# Tuning a minibinder against a HEPN domain-containing protein from Synechococcales

Target sequence: MLDPDLFDEATWGFHVQQATEKALKAWMSALERDYPRTHDLALLGQLIIDGGGDPTPFQSLENFTPFGARLRYDDEPEVLNLDRAAWNQLCADLLEQVASLIP

Starting binder, 83 residues: MSEAVKKIYDILRRVLEALKKRGNPELYFLFASVFFDFYTNPKDIKSEDDVIKMLKEEYGDYEDSELVKEAIELLREVRKEER

Modelled complex:
Amino acid sequence: MLDPDLFDEATWGFHVQQATEKALKAWMSALERDYPRTHDLALLGQLIIDGGGDPTPFQSLENFTPFGARLRYDDEPEVLNLDRAAWNQLCADLLEQVASLIP
Amino acid sequence: MSEAVKKIYDILRRVLEALKKRGNPELYFLFASVFFDFYTNPKDIKSEDDVIKMLKEEYGDYEDSELVKEAIELLREVRKEER
């Protein structure tokens, strides 16, 4: 079993990554654009820019891309050392903005 | 969009609103993932039970059974309040 503290952070990061990924894909769908199967949040952000959206306020969420695959014990992105409340709020802001774009 | 899909969509949207007020970010992110996945990849979902199945199959892989249980209870709670 993984270190419980590391597993808890990996689980949190996974939920942030998944919510961000799905929101960006929904944004692409609202722009009526196709997107590849990917966990790469930076790529999805660029595709939104190409489609006429402005994801810039949420760009730092791309730091969560590594959480989209199962993390190994020695993979610890810098984001894990930051205030989780701030990251949670940024993700929630993205989710609210994208929810407003769909009926 | 079928009438059943519209009803499920409305339930999910109400769940998201309730979760914003509760301040439980992991549960909020889980439901947002379901909501947006539903929007981008519409499925033949006819009832709340289909959403529960999706939660168990798509999001329960990491021993997150307590979070999934909370999600299911919230779905049922929101449905009762609509009656």

Every structure and binding effect described here is a computer prediction, and none has been measured.

## Tyr9Trp

Does Tyr9Trp reduce the binder's affinity for the target? No, predicted affinity seems steady. Tyr9, in the binder's first helix, only grazes the target's Ile102 and Pro103. The larger tryptophan rests against Ile102 and hydrogen-bonds to the backbone of Pro103. Elsewhere, binder Asp64 gains a salt bridge to target Arg70, while binder Tyr62 leaves target Phe14. The exchange brings no net benefit, so the starting design remains the incumbent.

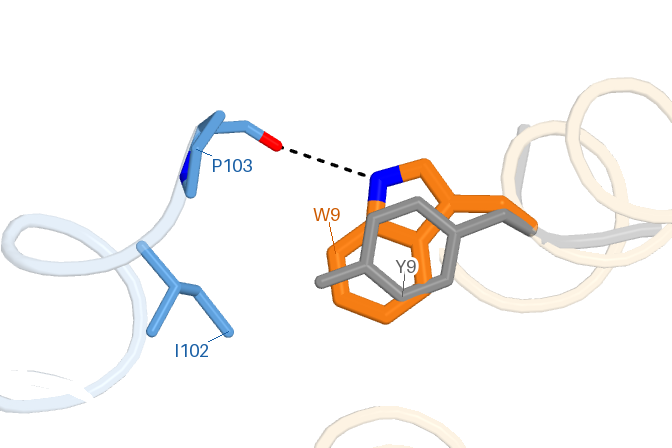
Tyr9Trp beside the target's Ile102 and Pro103, with the old side chain in gray, the new one in orange and target residues in blue. Dashes in these pictures mark polar contacts in a single prediction; a bond that most other predictions lack is treated as absent in the text.

## Tyr39Val

Is Tyr39Val predicted to improve on the incumbent? No, the two are roughly equal. In the binder's second helix, Tyr39 lies across the target's Ala26, Ser29 and Ile102, whereas the short valine reaches only Ile102. Binder Phe35 also slips off Ile102, and binder Glu26 picks up target Trp12. The ring's extra reach appears dispensable, but removing it gains nothing, so tyrosine stays.

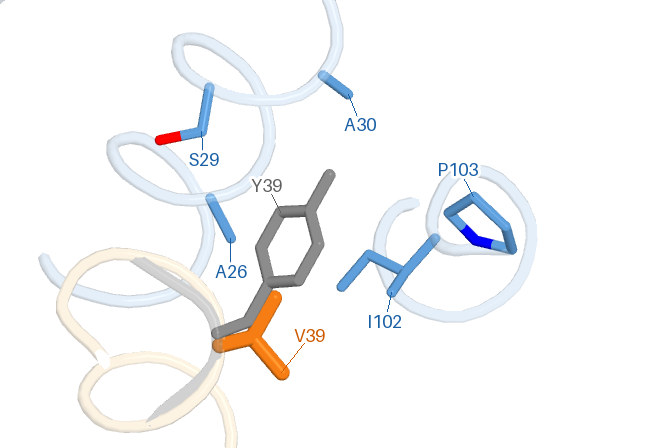
Tyr39Val with the target's Ala26, Ser29, Ala30, Ile102 and Pro103.

## Arg13Ser

Up, down or flat: how does Arg13Ser affect binding? Flat, according to the prediction. Arg13 extends from the binder's first helix to hydrogen-bond with the backbone of target Ile102 and Pro103, and serine makes no lasting contact. Those bonds may be worth little because water can replace them, or new contacts may compensate, such as binder Tyr59 against target Phe14. The incumbent stands.

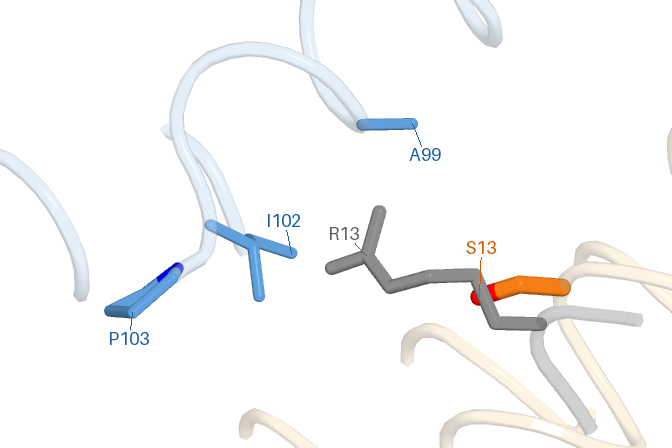
Arg13Ser near the target's Ala99, Ile102 and Pro103.

## Tyr62Val

Does Tyr62Val sacrifice binding strength? No, predicted strength is preserved. Tyr62, in the binder's fourth helix, leans on the target's Phe14 and Arg70. An aromatic ring is a natural partner for both, yet valine gives them up at no evident cost. This patch probably contributes little, and the change is not kept.

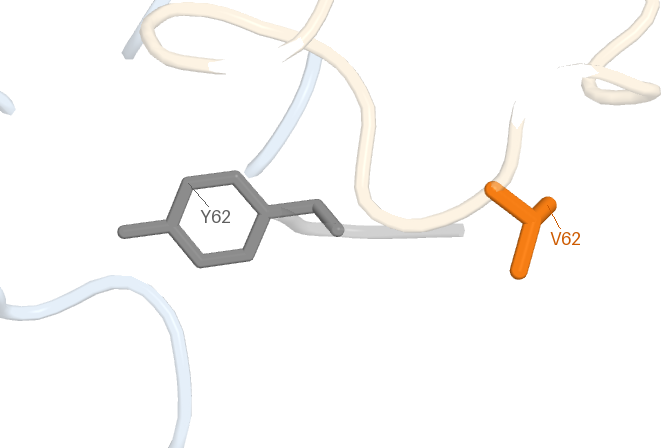
Tyr62Val with the old binder laid onto the new pose, where no target residue is close enough to be drawn.

## Leu30Met

Does Leu30Met enhance binding to the target? Yes, it is predicted to. Leu30, in the binder's second helix, has no steady partner on the target, but methionine settles against the target's His15. Nearby, binder Glu26 gains contact with target Trp12 and His15, and binder Phe29 with target Ala92, although binder Tyr62 loses target Phe14.

Methionine is unbranched and flexible, which plausibly lets it reach a histidine ring that leucine misses. This mutant becomes the incumbent, and Met30 is carried forward.

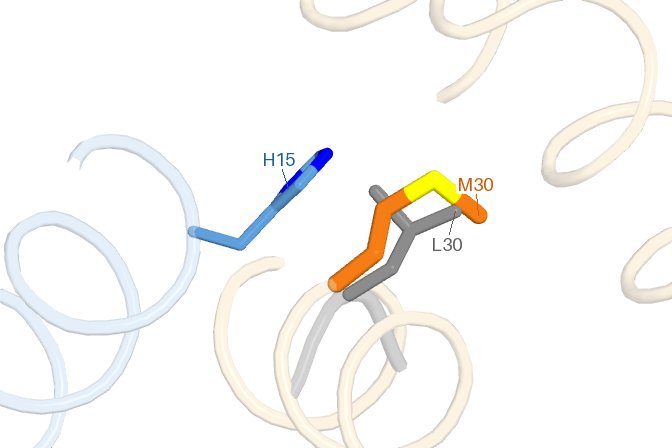
Leu30Met next to the target's His15.

## Thr40Leu

Is Thr40Leu tolerated without loss of affinity? Yes, with predicted affinity unchanged. Thr40, at the far end of the binder's second helix, touches the target's Lys25 and Ala26. Leucine keeps both and adds Tyr35 in a target loop, while binder Arg13 loses its hydrogen bond to target Ile102. The site seems to have room for a larger hydrophobic group without rewarding it, so threonine stays.

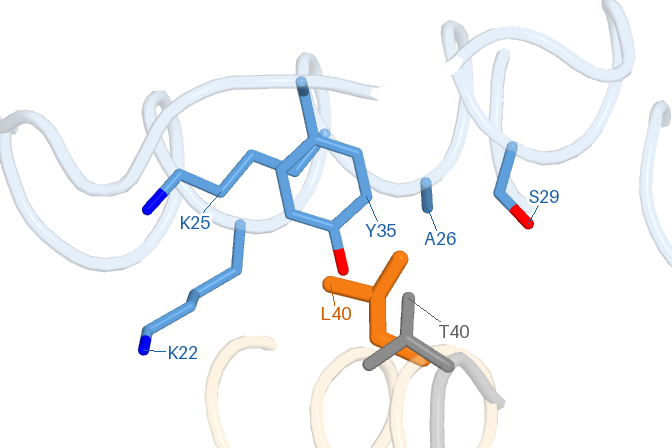
Thr40Leu among the target's Lys22, Lys25, Ala26, Ser29 and Tyr35.

## Ala32Glu

Does Ala32Glu reduce the binder's affinity? Yes, predicted affinity falls sharply. Ala32, midway along the binder's second helix, sets its methyl group against the target's Leu95. With glutamate there, the complex can no longer be modelled reliably, so there are no new contacts to read. A likely cause is that a longer, charged side chain is forced against a hydrophobic surface, where it would shed water with no opposite charge in return. The incumbent keeps alanine.

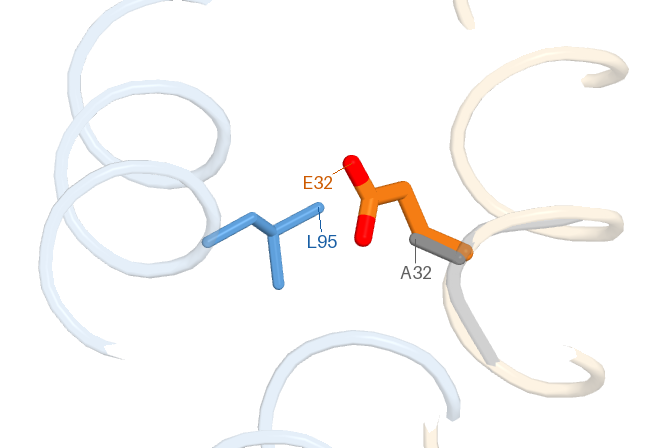
Ala32Glu and the target's Leu95.

## Ser33Asn

Is Ser33Asn predicted to be an improvement on the incumbent? No, it is a large step backward. Ser33, in the binder's second helix, hydrogen-bonds to the backbone of target Ala19. Asparagine loses that bond and lies against target Gln18 and Lys22 instead. Farther off, binder Glu26, Tyr39 and Asp64 lose contacts with target Trp12, Pro103 and His15, respectively, though binder Phe35 gains target Ala99. Serine's compact hydroxyl may allow a close fit that the neutral amide disturbs without offering much in exchange. Serine is retained.

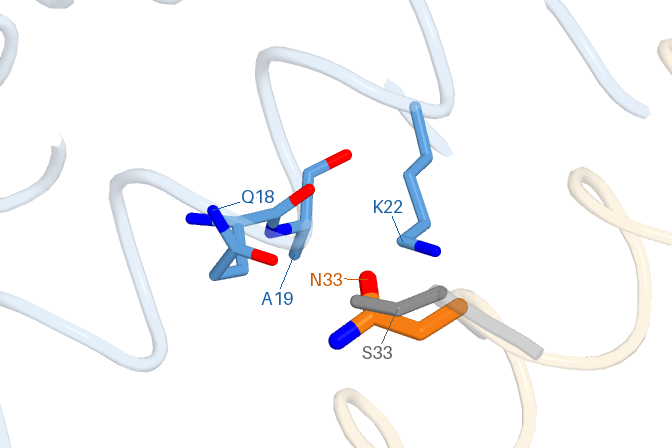
Ser33Asn facing the target's Gln18, Ala19 and Lys22.

## Phe29Ala

Does Phe29Ala send binding up, down or leave it flat? The prediction is flat. Phe29, in the binder's second helix, nestles among the target's His15, Val16, Ala19, Asn88, Cys91, Ala92 and Leu95. Alanine merely brushes Ala19, Cys91 and Leu95.

The neighbors rearrange: binder Pro25 meets target Gln89, and binder Glu26 moves from target Trp12 and His15 to Asn88. These shifts hardly explain why losing such a well-surrounded ring costs so little. Phenylalanine stays, but a residue with many contacts is not necessarily essential.

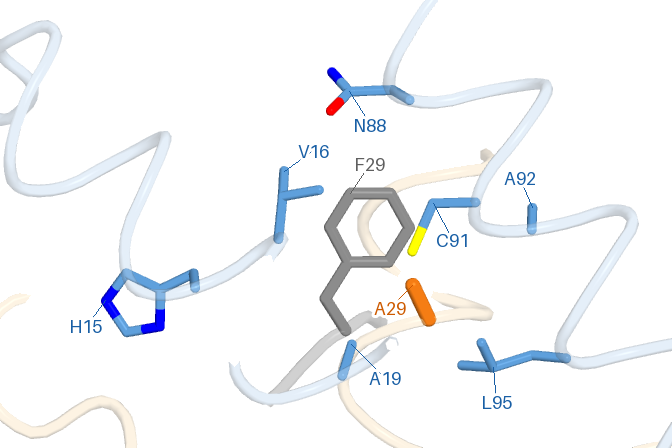
Phe29Ala with the target's His15, Val16, Ala19, Asn88, Cys91, Ala92 and Leu95.

## Phe36Ile

Does Phe36Ile sacrifice binding strength? Yes, predicted strength suffers heavily. Phe36, also in the binder's second helix, fills a largely hydrophobic pocket lined by the target's Lys22, Ala23, Ala26, Leu95, Val98, Ala99 and Ile102. The isoleucine mutant yields no trustworthy bound structure. Isoleucine is hydrophobic too, but it is shorter and branches next to the backbone, so it probably cannot fill the space as the flat ring does. The change is dropped.

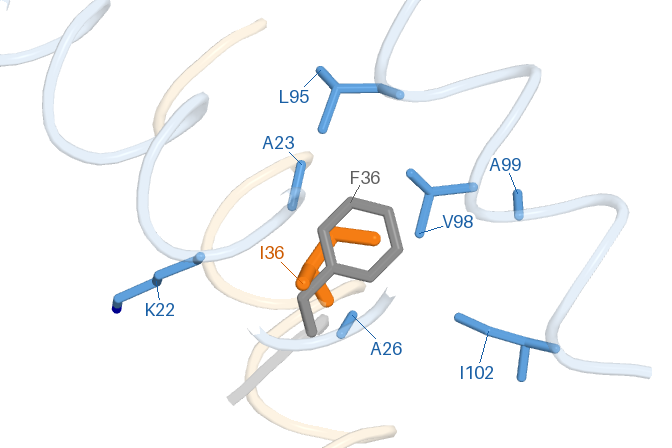
Phe36Ile at the target's Lys22, Ala23, Ala26, Leu95, Val98, Ala99 and Ile102.

## Asp37Arg

Does Asp37Arg enhance binding? No, computed binding is essentially unaltered. Asp37, in the binder's second helix, forms a salt bridge with the target's Lys22. Arginine still lies against that lysine but cannot pair with its charge, and binder Ser33 loses its bond to target Ala19 as well. Since reversing the charge matters so little, the bridge may be exposed to water, which would weaken it. The incumbent is unchanged.

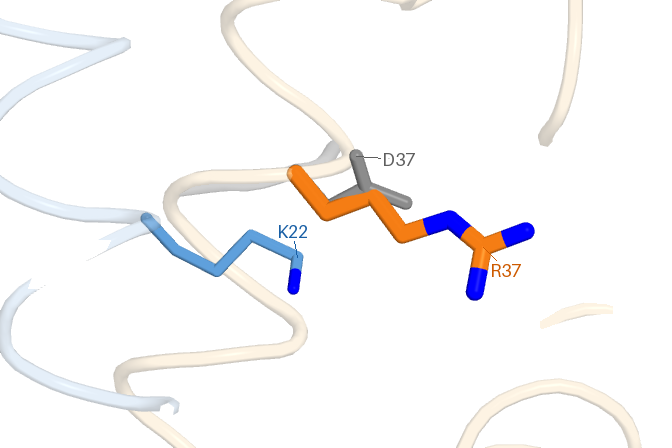
Asp37Arg alongside the target's Lys22.

## Ser33Gln

Is Ser33Gln tolerated without loss of affinity? No, predicted affinity drops. Glutamine touches the target's Gln18, Ala19 and Lys22 but lacks serine's hydrogen bond to the Ala19 backbone. Binder Glu26 and Tyr39 lose target His15 and Pro103, respectively, and binder Asp64 loses a salt bridge to target Arg70. Glutamine is longer than asparagine yet does less harm, so size alone is not the explanation. Its flexibility may help it adapt, but serine stays.

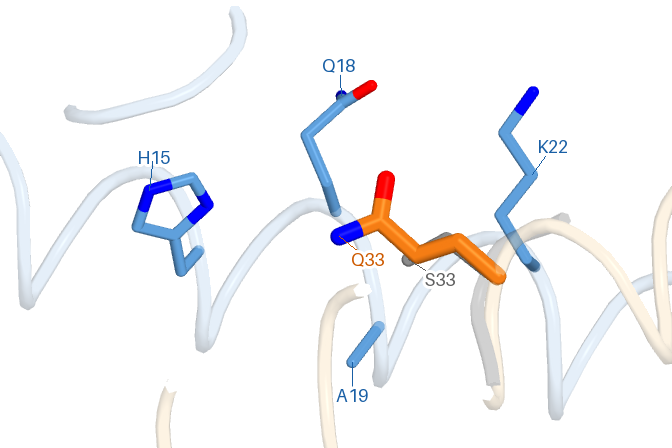
Ser33Gln with the target's His15, Gln18, Ala19 and Lys22.

## Phe36Leu

Does Phe36Leu reduce the binder's affinity? Yes, affinity is predicted to decrease. Leucine holds on to the target's Lys22, Ala23 and Ala26 but loses the other wall of the pocket, formed by Leu95, Val98, Ala99 and Ile102. It fares better than isoleucine, perhaps because it branches farther from the backbone. Both results suggest that the ring is valuable for spanning the whole pocket, and the incumbent keeps it.

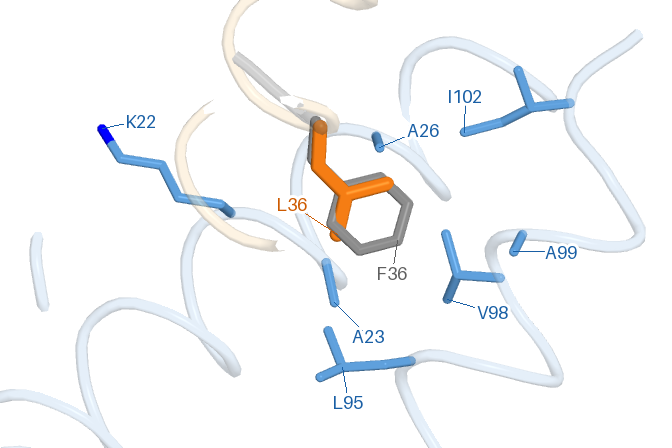
Phe36Leu at the target's Lys22, Ala23, Ala26, Leu95, Val98, Ala99 and Ile102.

## Ser33Asp

Is Ser33Asp predicted to beat the incumbent? No, they come out roughly equal. Aspartate gives up serine's bond to target Ala19, touches target Gln18 and forms a salt bridge with target Lys22. Binder Asp37 loses its own bridge to that lysine, and binder Glu26 leaves target Trp12 and His15.

Aspartate is close to asparagine in shape, so the gap between their outcomes points to charge. Pairing with Lys22 may repay the cost of replacing serine in a way neither neutral amide can. With no net gain, serine remains.

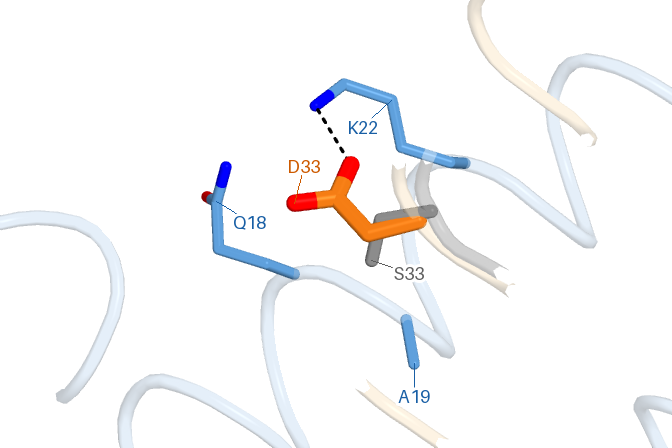
Ser33Asp facing the target's Gln18, Ala19 and Lys22.

## Glu26Gln

Up, down or flat: what does Glu26Gln do to binding? It is modelled as flat. Glu26, early in the binder's second helix, rests on the target's Trp12 and His15, close to the like charge of target Asp8. Glutamine removes that repulsion and hydrogen-bonds to His15, but it loses Trp12, and binder Asp64 loses its bridge to target Arg70. The gains and losses may simply cancel, and the incumbent holds.

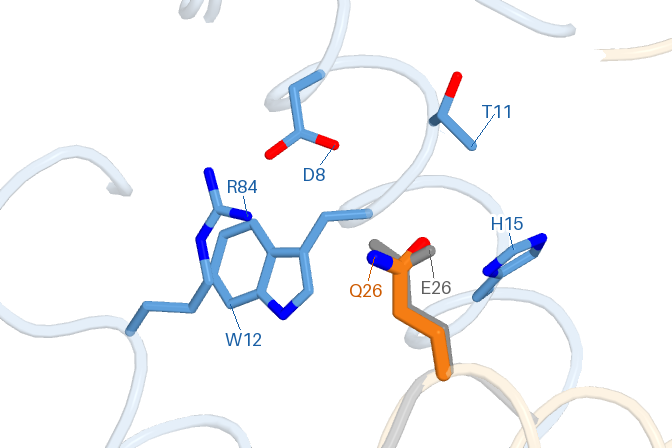
Glu26Gln among the target's Asp8, Thr11, Trp12, His15 and Arg84.

## Tyr9Phe

Does Tyr9Phe sacrifice binding strength? No, predicted strength improves. In the incumbent, Tyr9 of the first helix hydrogen-bonds to the backbone of target Pro103. Phenylalanine lacks the hydroxyl and has no steady contact with the target, so the contacts do not explain the gain. Together with the neutral result for tryptophan, this suggests that bonding to Pro103 from here is worth little. The mutant becomes the incumbent.

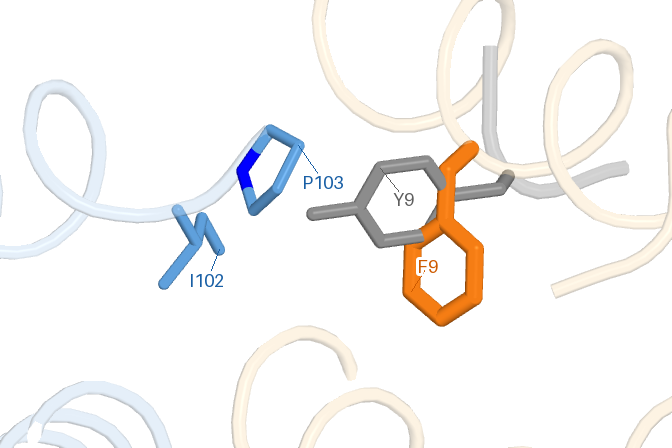
Tyr9Phe near the target's Ile102 and Pro103.

## The resulting design

The best design overall is Tyr9Phe/Leu30Met, which is predicted to bind far better than the starting binder and has a confidently modelled interface.

Its sequence: MSEAVKKIFDILRRVLEALKKRGNPELYFMFASVFFDFYTNPKDIKSEDDVIKMLKEEYGDYEDSELVKEAIELLREVRKEER

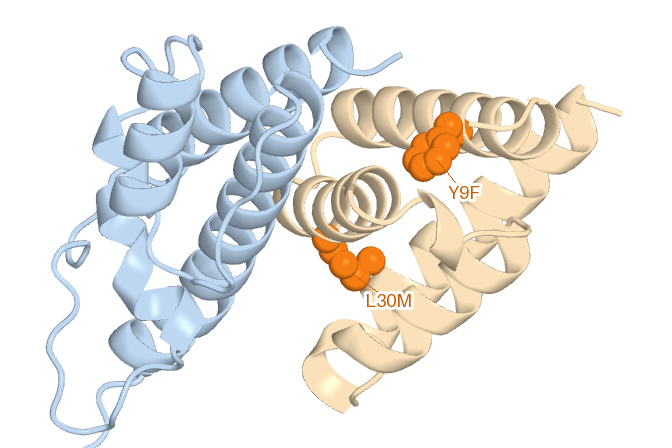
The whole final complex, with the target in pale blue, the binder in pale orange and the side chains changed by Tyr9Phe/Leu30Met as orange spheres.

## What this target wants from a binder

The predictions favor an interface carried by the middle of the binder's second helix. Position 36 needs phenylalanine's reach across the target pocket between Ala23 and Val98. Position 32, by target Leu95, does well with a small nonpolar alanine. Position 33 suits serine, which bonds to the backbone of target Ala19, or aspartate, which pairs with target Lys22.

They also favor methionine at binder position 30, near target His15, although that contact is not a steady feature of the final model. At position 9, phenylalanine is preferred to tyrosine for reasons that remain unclear. Binder positions 13, 26, 29, 37, 39, 40 and 62 each tolerate the one substitution tried, which does not show that they could all change together.

The changes to avoid, as far as these predictions go, are glutamate at binder position 32, the neutral amides asparagine and glutamine at 33, and isoleucine or leucine in place of the ring at 36.